# Mutations in a minibinder modelled against a HEPN domain protein

Target, a HEPN domain-containing protein from the Patescibacteria group: MKNYENLNPTKEEITTLIESAEGRIKSAKVLLKEQQYRDAISRSYYAFLDAAKALLLTKGKTAKTHEGVLSLFGLEFGKSGEVPKELFRFYKRVKKDREEADYEFLRKFSKSETEEAIKMAEKFVSFIGKKIET

Starting binder, 79 residues: QIDYDNLPEEVEQLKAEVLRRFAKLPPEKQEIVREAMEAEVKRRRELAAKKGLSLSDLASDPEARYALNRFVMDVVKKQ

Modelled complex:
């Protein structure tokens, strides 16, 4: 049984998730430079996932599956307009790209597709980070 | 959530063997295999959609992944 050393574990978890999302973008940029397009897209997707989880935690919400996170994120932030529709579309787009990469493992991905995924992830994570700070 | 450390070893072993055989094919044969896989993914996605399942559901289901990898192995062996 843990003692009472951590009085705000949710805030600590939120901070960890945002830092992880930012780290995944940095990794994706390195992978892009190394022409590892498939891996860069995967890292970009996980940046979306971590940032989305972080924002959901600010509302005390969690989900067990990637699809559950996306659905709950849309419900909590898409309808209210708290997150712009464009950023939600980016999340859906890159999630689909990652699913295709994992499942259709012989599919080729271009530099252009990879650059776009990273750019979308940067916009999403930046917005979420600022929103959590306010 | 898919955790690659927890995926059935058979799915990953079959994928690795497909990739090894695929890498040895000349470019035109590689394209034949790639196109066959693309067509099969489209077919399986359409069938899954009729059952209310998404591409994400297929990608996270070890049985669905194994079945696709098995299909691709069969195509590769014919080349």
């Amino acid at each position: 049984m843990k003692n009472y050393e951590n009085l705000n574990p949710t805030k600590e978890e939120i901070t960890t998730l945002i830092e992880s999302a930012e780290g995944r973008i940095k990794s994706a940029k390195v992978l892009l430079k190394e022409q590892q397009y498939r891996d860069a897209i995967s890292r970009s997707y996980y940046a979306f996932l971590d940032a989305a989880k972080a924002l959901l935690l600010t509302k005390g919400k969690t989900a067990k599956t990637h699809e559950g996170v996306l659905s709950l994120f849309g419900l909590e932030f898409g309808k209210s307009g708290e997150v712009p529709k464009e950023l939600f579309r980016f999340y859906k787009r890159v999630k689909k790209d990652r699913e295709e990469a994992d499942y259709e493992f012989l599919r080729k991905f271009s530099k252009s597709e990879t650059e776009e995924a990273i750019k979308m992830a940067e916009k999403f994570v930046s917005f979420i980070g600022k929103k959590i700070e306010t | 959530q898919i955790d690659y450390d927890n995926l059935p070893e058979e799915v990953e072993q079959l994928k690795a063997e497909v990739l090894r055989r695929f890498a040895k094919l000349p470019p035109e044969k590689q394209e034949i295999v790639r196109e066959a896989m693309e067509a099969e993914v489209k077919r399986r996605r359409e069938l899954a959609a009729k059952k209310g399942l998404s591409l994400s559901d297929l990608a996270s289901d070890p049985e669905a992944r194994y079945a696709l990898n098995r299909f691709v192995m069969d195509v590769v062996k014919k080349q």

The site on the target consists mainly of a helical stretch carrying Lys96, Glu99, Glu100 and Tyr103, and the following loop, which carries Glu104, Phe105, Leu106 and Lys108. It therefore presents aromatic and aliphatic side chains among charged ones, and all four binder helices contribute contacts.

Every structure and every effect on binding described here comes from computation, not from experiment. Each variant is built on the best design so far and compared with it.

## R45M

Arg45, in binder helix 2, forms a salt bridge with target Glu100 and lies near the like charge of target Lys96. Replacing it with methionine is predicted to weaken binding greatly, and the starting design is retained. The variant cannot be placed on the target with confidence. Methionine is long but uncharged, so the likely inference is that pairing with Glu100 matters more than any repulsion from Lys96.

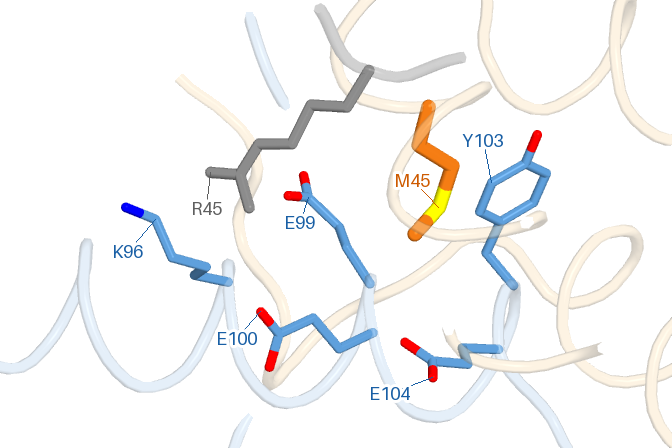
R45M, laid onto the earlier pose near target Lys96, Glu99, Glu100, Tyr103 and Glu104, with the old side chain gray, the new one orange and target residues blue. Only one of the repeated predictions is pictured each time, with dashes for its possible hydrogen bonds; the text goes by what most predictions agree on, which may be fewer bonds.

## E38A

Binder Glu38, in helix 2, makes only marginal contact with target Glu104. The alanine variant outperforms the starting design in silico and becomes the best design so far. Ala38 is just as peripheral, so new packing does not explain the gain. More plausibly, the mutation removes a negative charge from the neighbourhood of an acidic target residue.

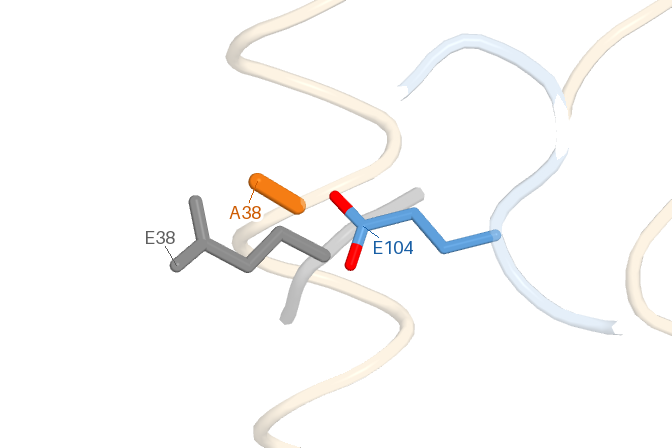
E38A beside target Glu104.

## A59V/S60K

Both mutations lie in binder helix 3, where Ala59 only grazes target Glu99 and Tyr103 and Ser60 has no stable contact. Predicted affinity rises, and the pair is carried forward with E38A.

Val59 now packs against Glu99 and Tyr103, while Lys60 forms a salt bridge with target Glu67. Binder Ser56 gains a hydrogen bond to target Lys95, and binder Arg65 hydrogen-bonds to the backbone of target Asp102 and rests against Tyr103. Fuller packing and a complementary charge could each help, but their contributions cannot be separated.

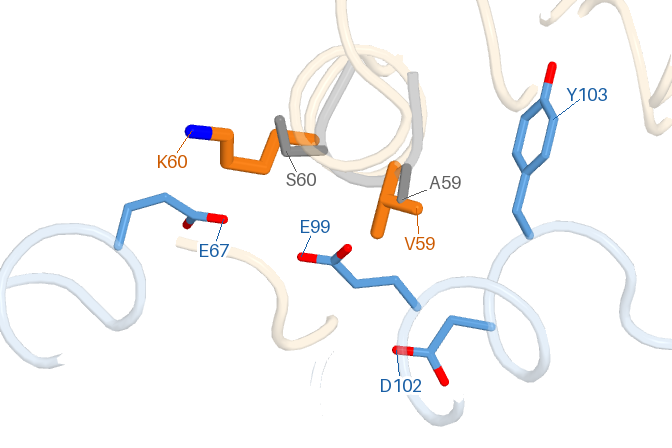
A59V/S60K with target Glu67, Glu99, Asp102 and Tyr103.

## L19P/F22W

In binder helix 1, Leu19 lies against target Phe105 and Phe22 against target Leu106. Proline and tryptophan at these positions are together predicted to be very harmful, and neither is kept.

Trp22 still meets Leu106, but Pro19 makes little contact and the binder shifts. Binder Arg34 loses its packing and backbone hydrogen bond with Leu106, which new contacts at target Thr65, His66 and Glu99 apparently do not offset. Proline may distort the helix, or the larger ring may crowd the target loop.

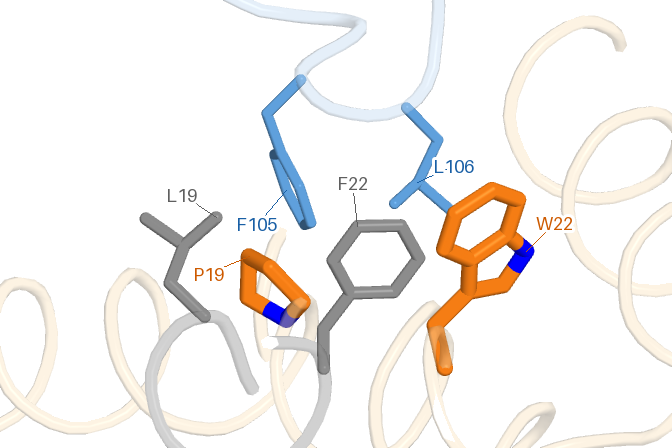
L19P/F22W with target Phe105 and Leu106.

## A38K

Binder Ala38, at the fringe of the interface near target Glu104, is changed to lysine. Predicted affinity is essentially unchanged, so alanine stays. Lys38 remains in marginal contact and forms no salt bridge. Because neutral and positive residues do about equally well, the earlier gain probably came from losing the glutamate.

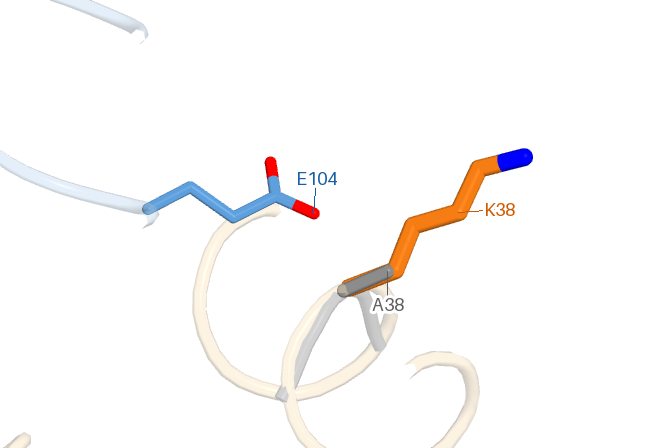
A38K beside target Glu104.

## L19D/R34K

Binder Leu19 contacts target Phe105. Binder Arg34, in helix 2, hydrogen-bonds to the backbone of target Leu106 and packs against Leu106 and Lys108, despite sharing the latter's charge. The variant with aspartate and lysine at these positions underperforms severely in silico and is discarded.

No reliable model of the complex emerges. Aspartate would put a short, charged side chain against an aromatic ring, while lysine lacks the reach and hydrogen-bonding geometry of arginine. Either change, or both, could be responsible.

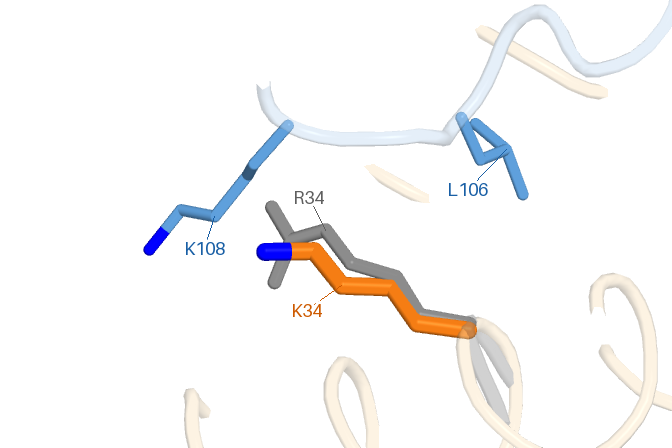
R34K, laid onto the earlier pose near target Leu106 and Lys108.

## L19F

Binder Leu19, a neighbour of target Phe105, is replaced by phenylalanine alone. The mutation is predicted to be harmless but brings no clear gain, and it is not adopted. Phe19 reaches target Leu106 as well as Phe105, while binder Ser56 loses its hydrogen bond to target Lys95. There appears to be room for a ring here, though little reward for it.

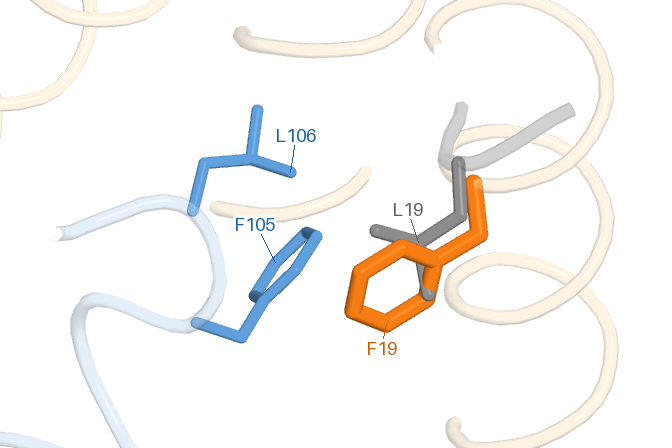
L19F with target Phe105 and Leu106.

## L19K

Lysine now replaces binder Leu19 against target Phe105. The variant performs about as well in silico as the best design so far, which keeps its leucine. Lys19 still packs against the ring, presumably through its methylene groups, so a charged tip seems acceptable on a long side chain. The salt bridge from binder Lys60 to target Glu67 disappears, suggesting that it is not essential.

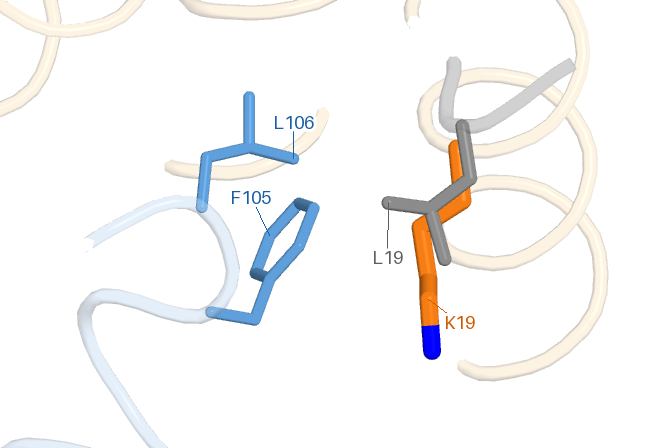
L19K with target Phe105 and Leu106.

## V72Y

Val72, in binder helix 4, only brushes target Leu106. Tyrosine here is predicted to weaken binding, and valine is retained.

Tyr72 packs against target Phe105 and hydrogen-bonds to the backbone of target Tyr103, but the binder moves. Its Arg45 exchanges target Glu100 for Glu99, its Leu55 leaves Glu100, and its Arg34 no longer packs against target Lys108. The bulky ring seems to gain local contacts at the expense of the wider fit.

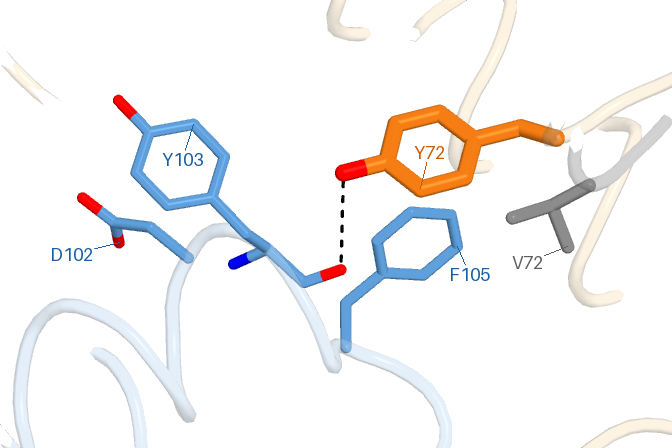
V72Y near target Asp102, Tyr103 and Phe105, with the old binder laid onto the new pose.

## V18I/N69R

Binder Val18 in helix 1 and Asn69 in helix 4 both contact target Phe105. Changing them to isoleucine and arginine leaves predicted affinity about level, and the pair is not carried forward. Both new side chains still lie against Phe105, which suggests that the rim around this ring accepts somewhat larger residues.

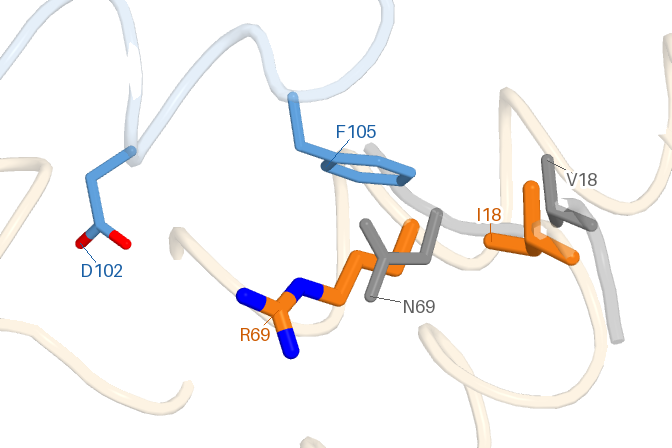
V18I/N69R with target Asp102 and Phe105.

## K15F

Binder Lys15, in helix 1, also packs against target Phe105. With phenylalanine in its place, predicted affinity falls sharply, so lysine stays. The modelling yields no trustworthy pose, leaving the cause uncertain. A rigid ring may not fit where a slender, flexible chain does, or the positive charge may be useful near the target's acidic residues.

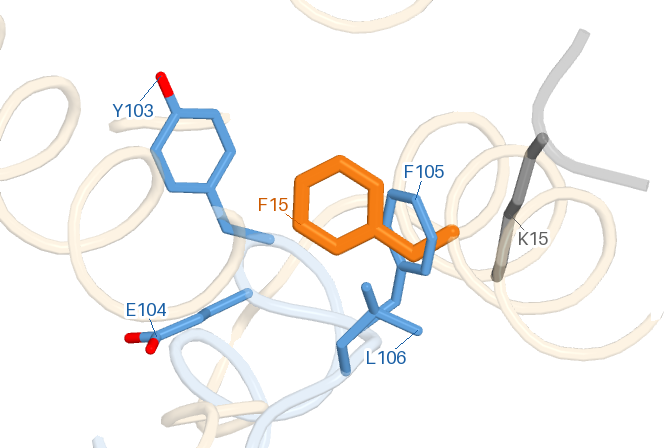
K15F, laid onto the earlier pose near target Tyr103, Glu104, Phe105 and Leu106.

## Q1N/L19V

Gln1, in the binder's N-terminal loop, touches target Thr65, and binder Leu19 touches target Phe105. Shortening them to asparagine and valine is predicted to be neutral, and the best design so far is unchanged. Asn1 has no persistent contact, whereas Val19 still reaches Phe105. The terminal contact thus looks dispensable, and a smaller aliphatic residue seems sufficient at position 19.

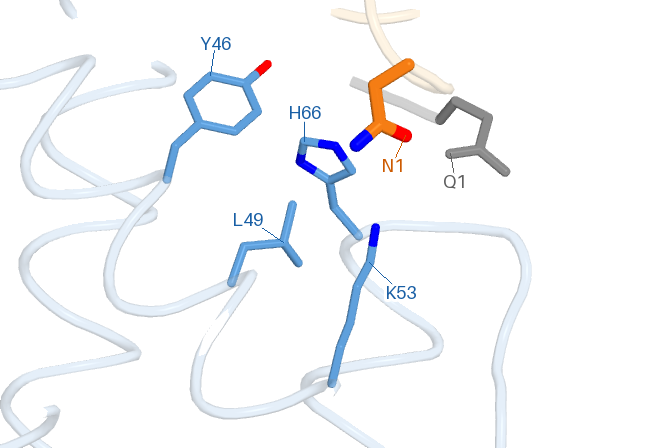
Q1N with target Tyr46, Leu49, Lys53 and His66, with the old binder laid onto the new pose.

## V59P/R65A

Binder Val59 packs against target Glu99 and Tyr103. Binder Arg65, in helix 4, also contacts Tyr103 and hydrogen-bonds to the backbone of target Asp102. With proline and alanine at these positions, the variant roughly matches the best design so far in silico and does not replace it.

Neither new residue holds a steady contact, and the binder settles differently. Its Arg45 switches from target Glu100 to Glu99 and packs against target Lys96, while its Ser54 hydrogen-bonds to target Lys95. These interactions may compensate for the losses, so the result does not show that the old side chains are idle in the original pose.

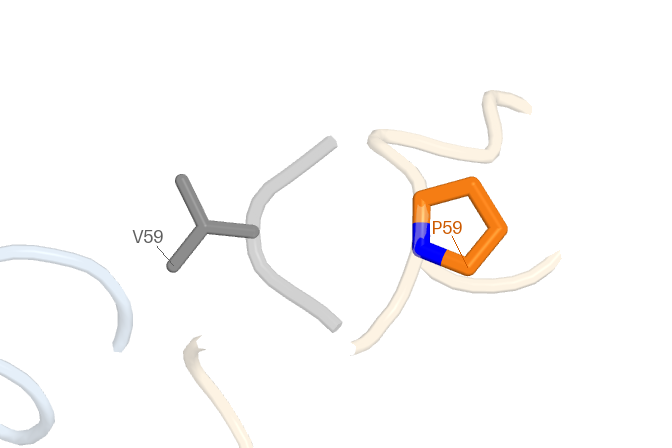
V59P, with the old binder laid onto the new pose and no target residue close enough to be drawn.

## Y4F/V59P

Tyr4, in the binder's N-terminal loop, rests against target Asp102, and binder Val59 against target Glu99 and Tyr103. Phenylalanine and proline at these positions are together predicted to be harmful, and both are dropped.

Phe4 loses steady contact with the target. Pro59 keeps valine's partners this time, but binder Leu55 comes away from target Glu99 and Glu100, and binder Lys60 approaches the like charge of target Lys95. The missing hydroxyl or a subtly disturbed helix 3 could account for the decline. Proline was tolerated alongside R65A, but in a different pose, so neither mutation can be singled out.

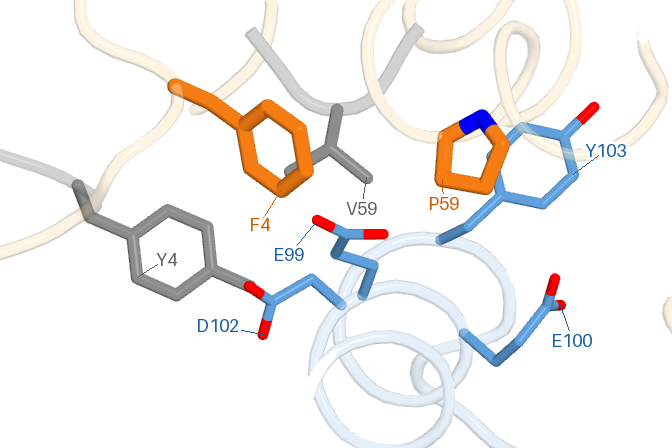
Y4F/V59P with target Glu99, Glu100, Asp102 and Tyr103.

## A64S

Binder Ala64, in helix 4, makes slight contact with target Tyr103. Serine has no appreciable effect on predicted affinity and is not adopted. Ser64 does hydrogen-bond to Tyr103, but such a bond may do little more than replace one with water.

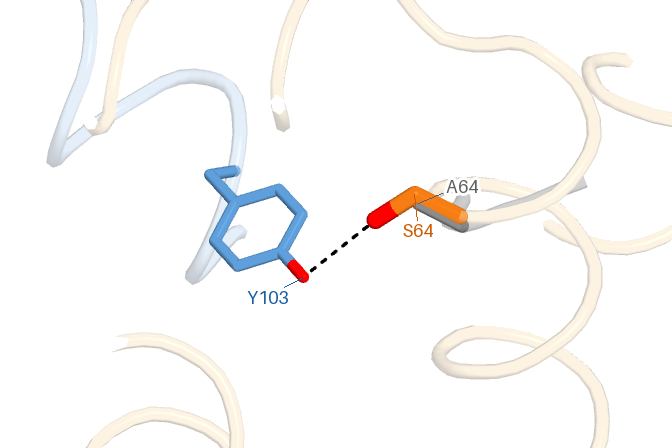
A64S beside target Tyr103.

## K15R/V41L

Binder Lys15 lies against target Phe105, and binder Val41, in helix 2, against target Tyr103 and Glu104. The change to arginine and leucine is predicted to weaken binding substantially and is not kept.

Both residues preserve their packing partners, and Arg15 adds a salt bridge to target Asp102. Binder Arg65 trades its hydrogen bond with the Asp102 backbone for a salt bridge to the same residue. These contacts do not explain so large a loss, although crowding by either larger side chain is possible.

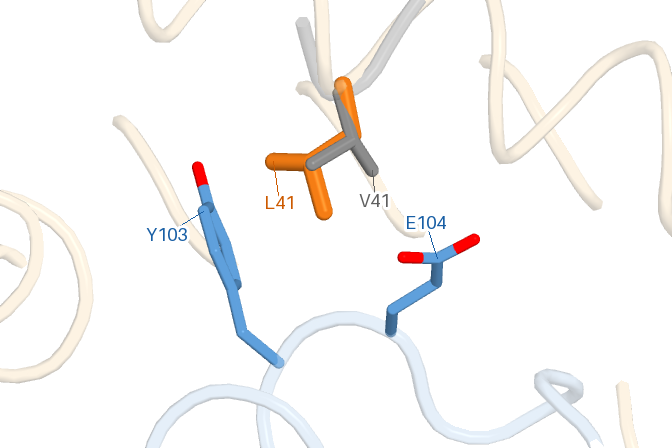
V41L with target Tyr103 and Glu104.

## The best design and what the target favors

The best design overall carries E38A/A59V/S60K. It far outperforms the starting binder in silico, and its interface is modelled with confidence.

Sequence: QIDYDNLPEEVEQLKAEVLRRFAKLPPEKQEIVREAMAAEVKRRRELAAKKGLSLSDLVKDPEARYALNRFVMDVVKKQ

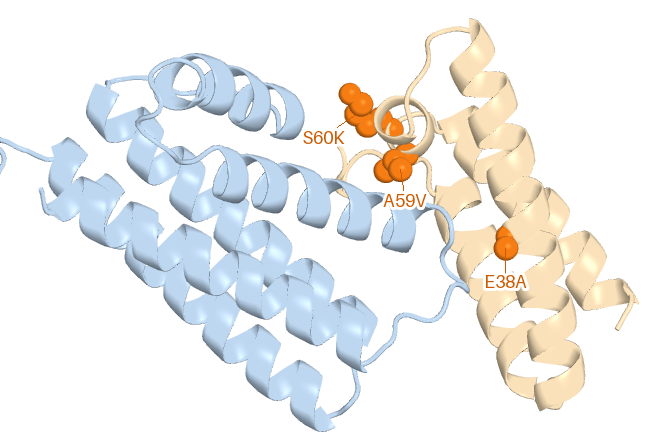
The final complex, with the target pale blue, the binder pale orange and side chains that differ from the start as orange spheres.

The predictions favor a binder that closely surrounds target Tyr103, Phe105 and Leu106. Binder Val41, Leu55, Leu58, Val59, Arg65 and Leu68 enclose Tyr103. Binder Lys15, Val18, Leu19, Met37 and Asn69 meet Phe105, while Phe22, Arg34 and Met37 meet Leu106. These positions mostly supply hydrocarbon surface, including the stems of lysine and arginine. Position 19 is permissive, accepting leucine, valine, phenylalanine or lysine, whereas position 15 does best with lysine among the residues tried.

Around this core, the models favor binder Arg45 opposite target Glu100 and a non-acidic residue at position 38 near target Glu104. They also favor binder Val59 together with Lys60, which faces target Glu67. Binder Arg34, which holds the backbone of target Leu106, is best left in place, although it was never changed alone.

On predicted binding, the changes to avoid are methionine at binder position 45, phenylalanine at 15 and tyrosine at 72, along with the combinations L19P/F22W, L19D/R34K, Y4F/V59P and K15R/V41L. An added hydrogen bond or salt bridge is not by itself a sign of improvement, particularly when it disturbs the existing fit.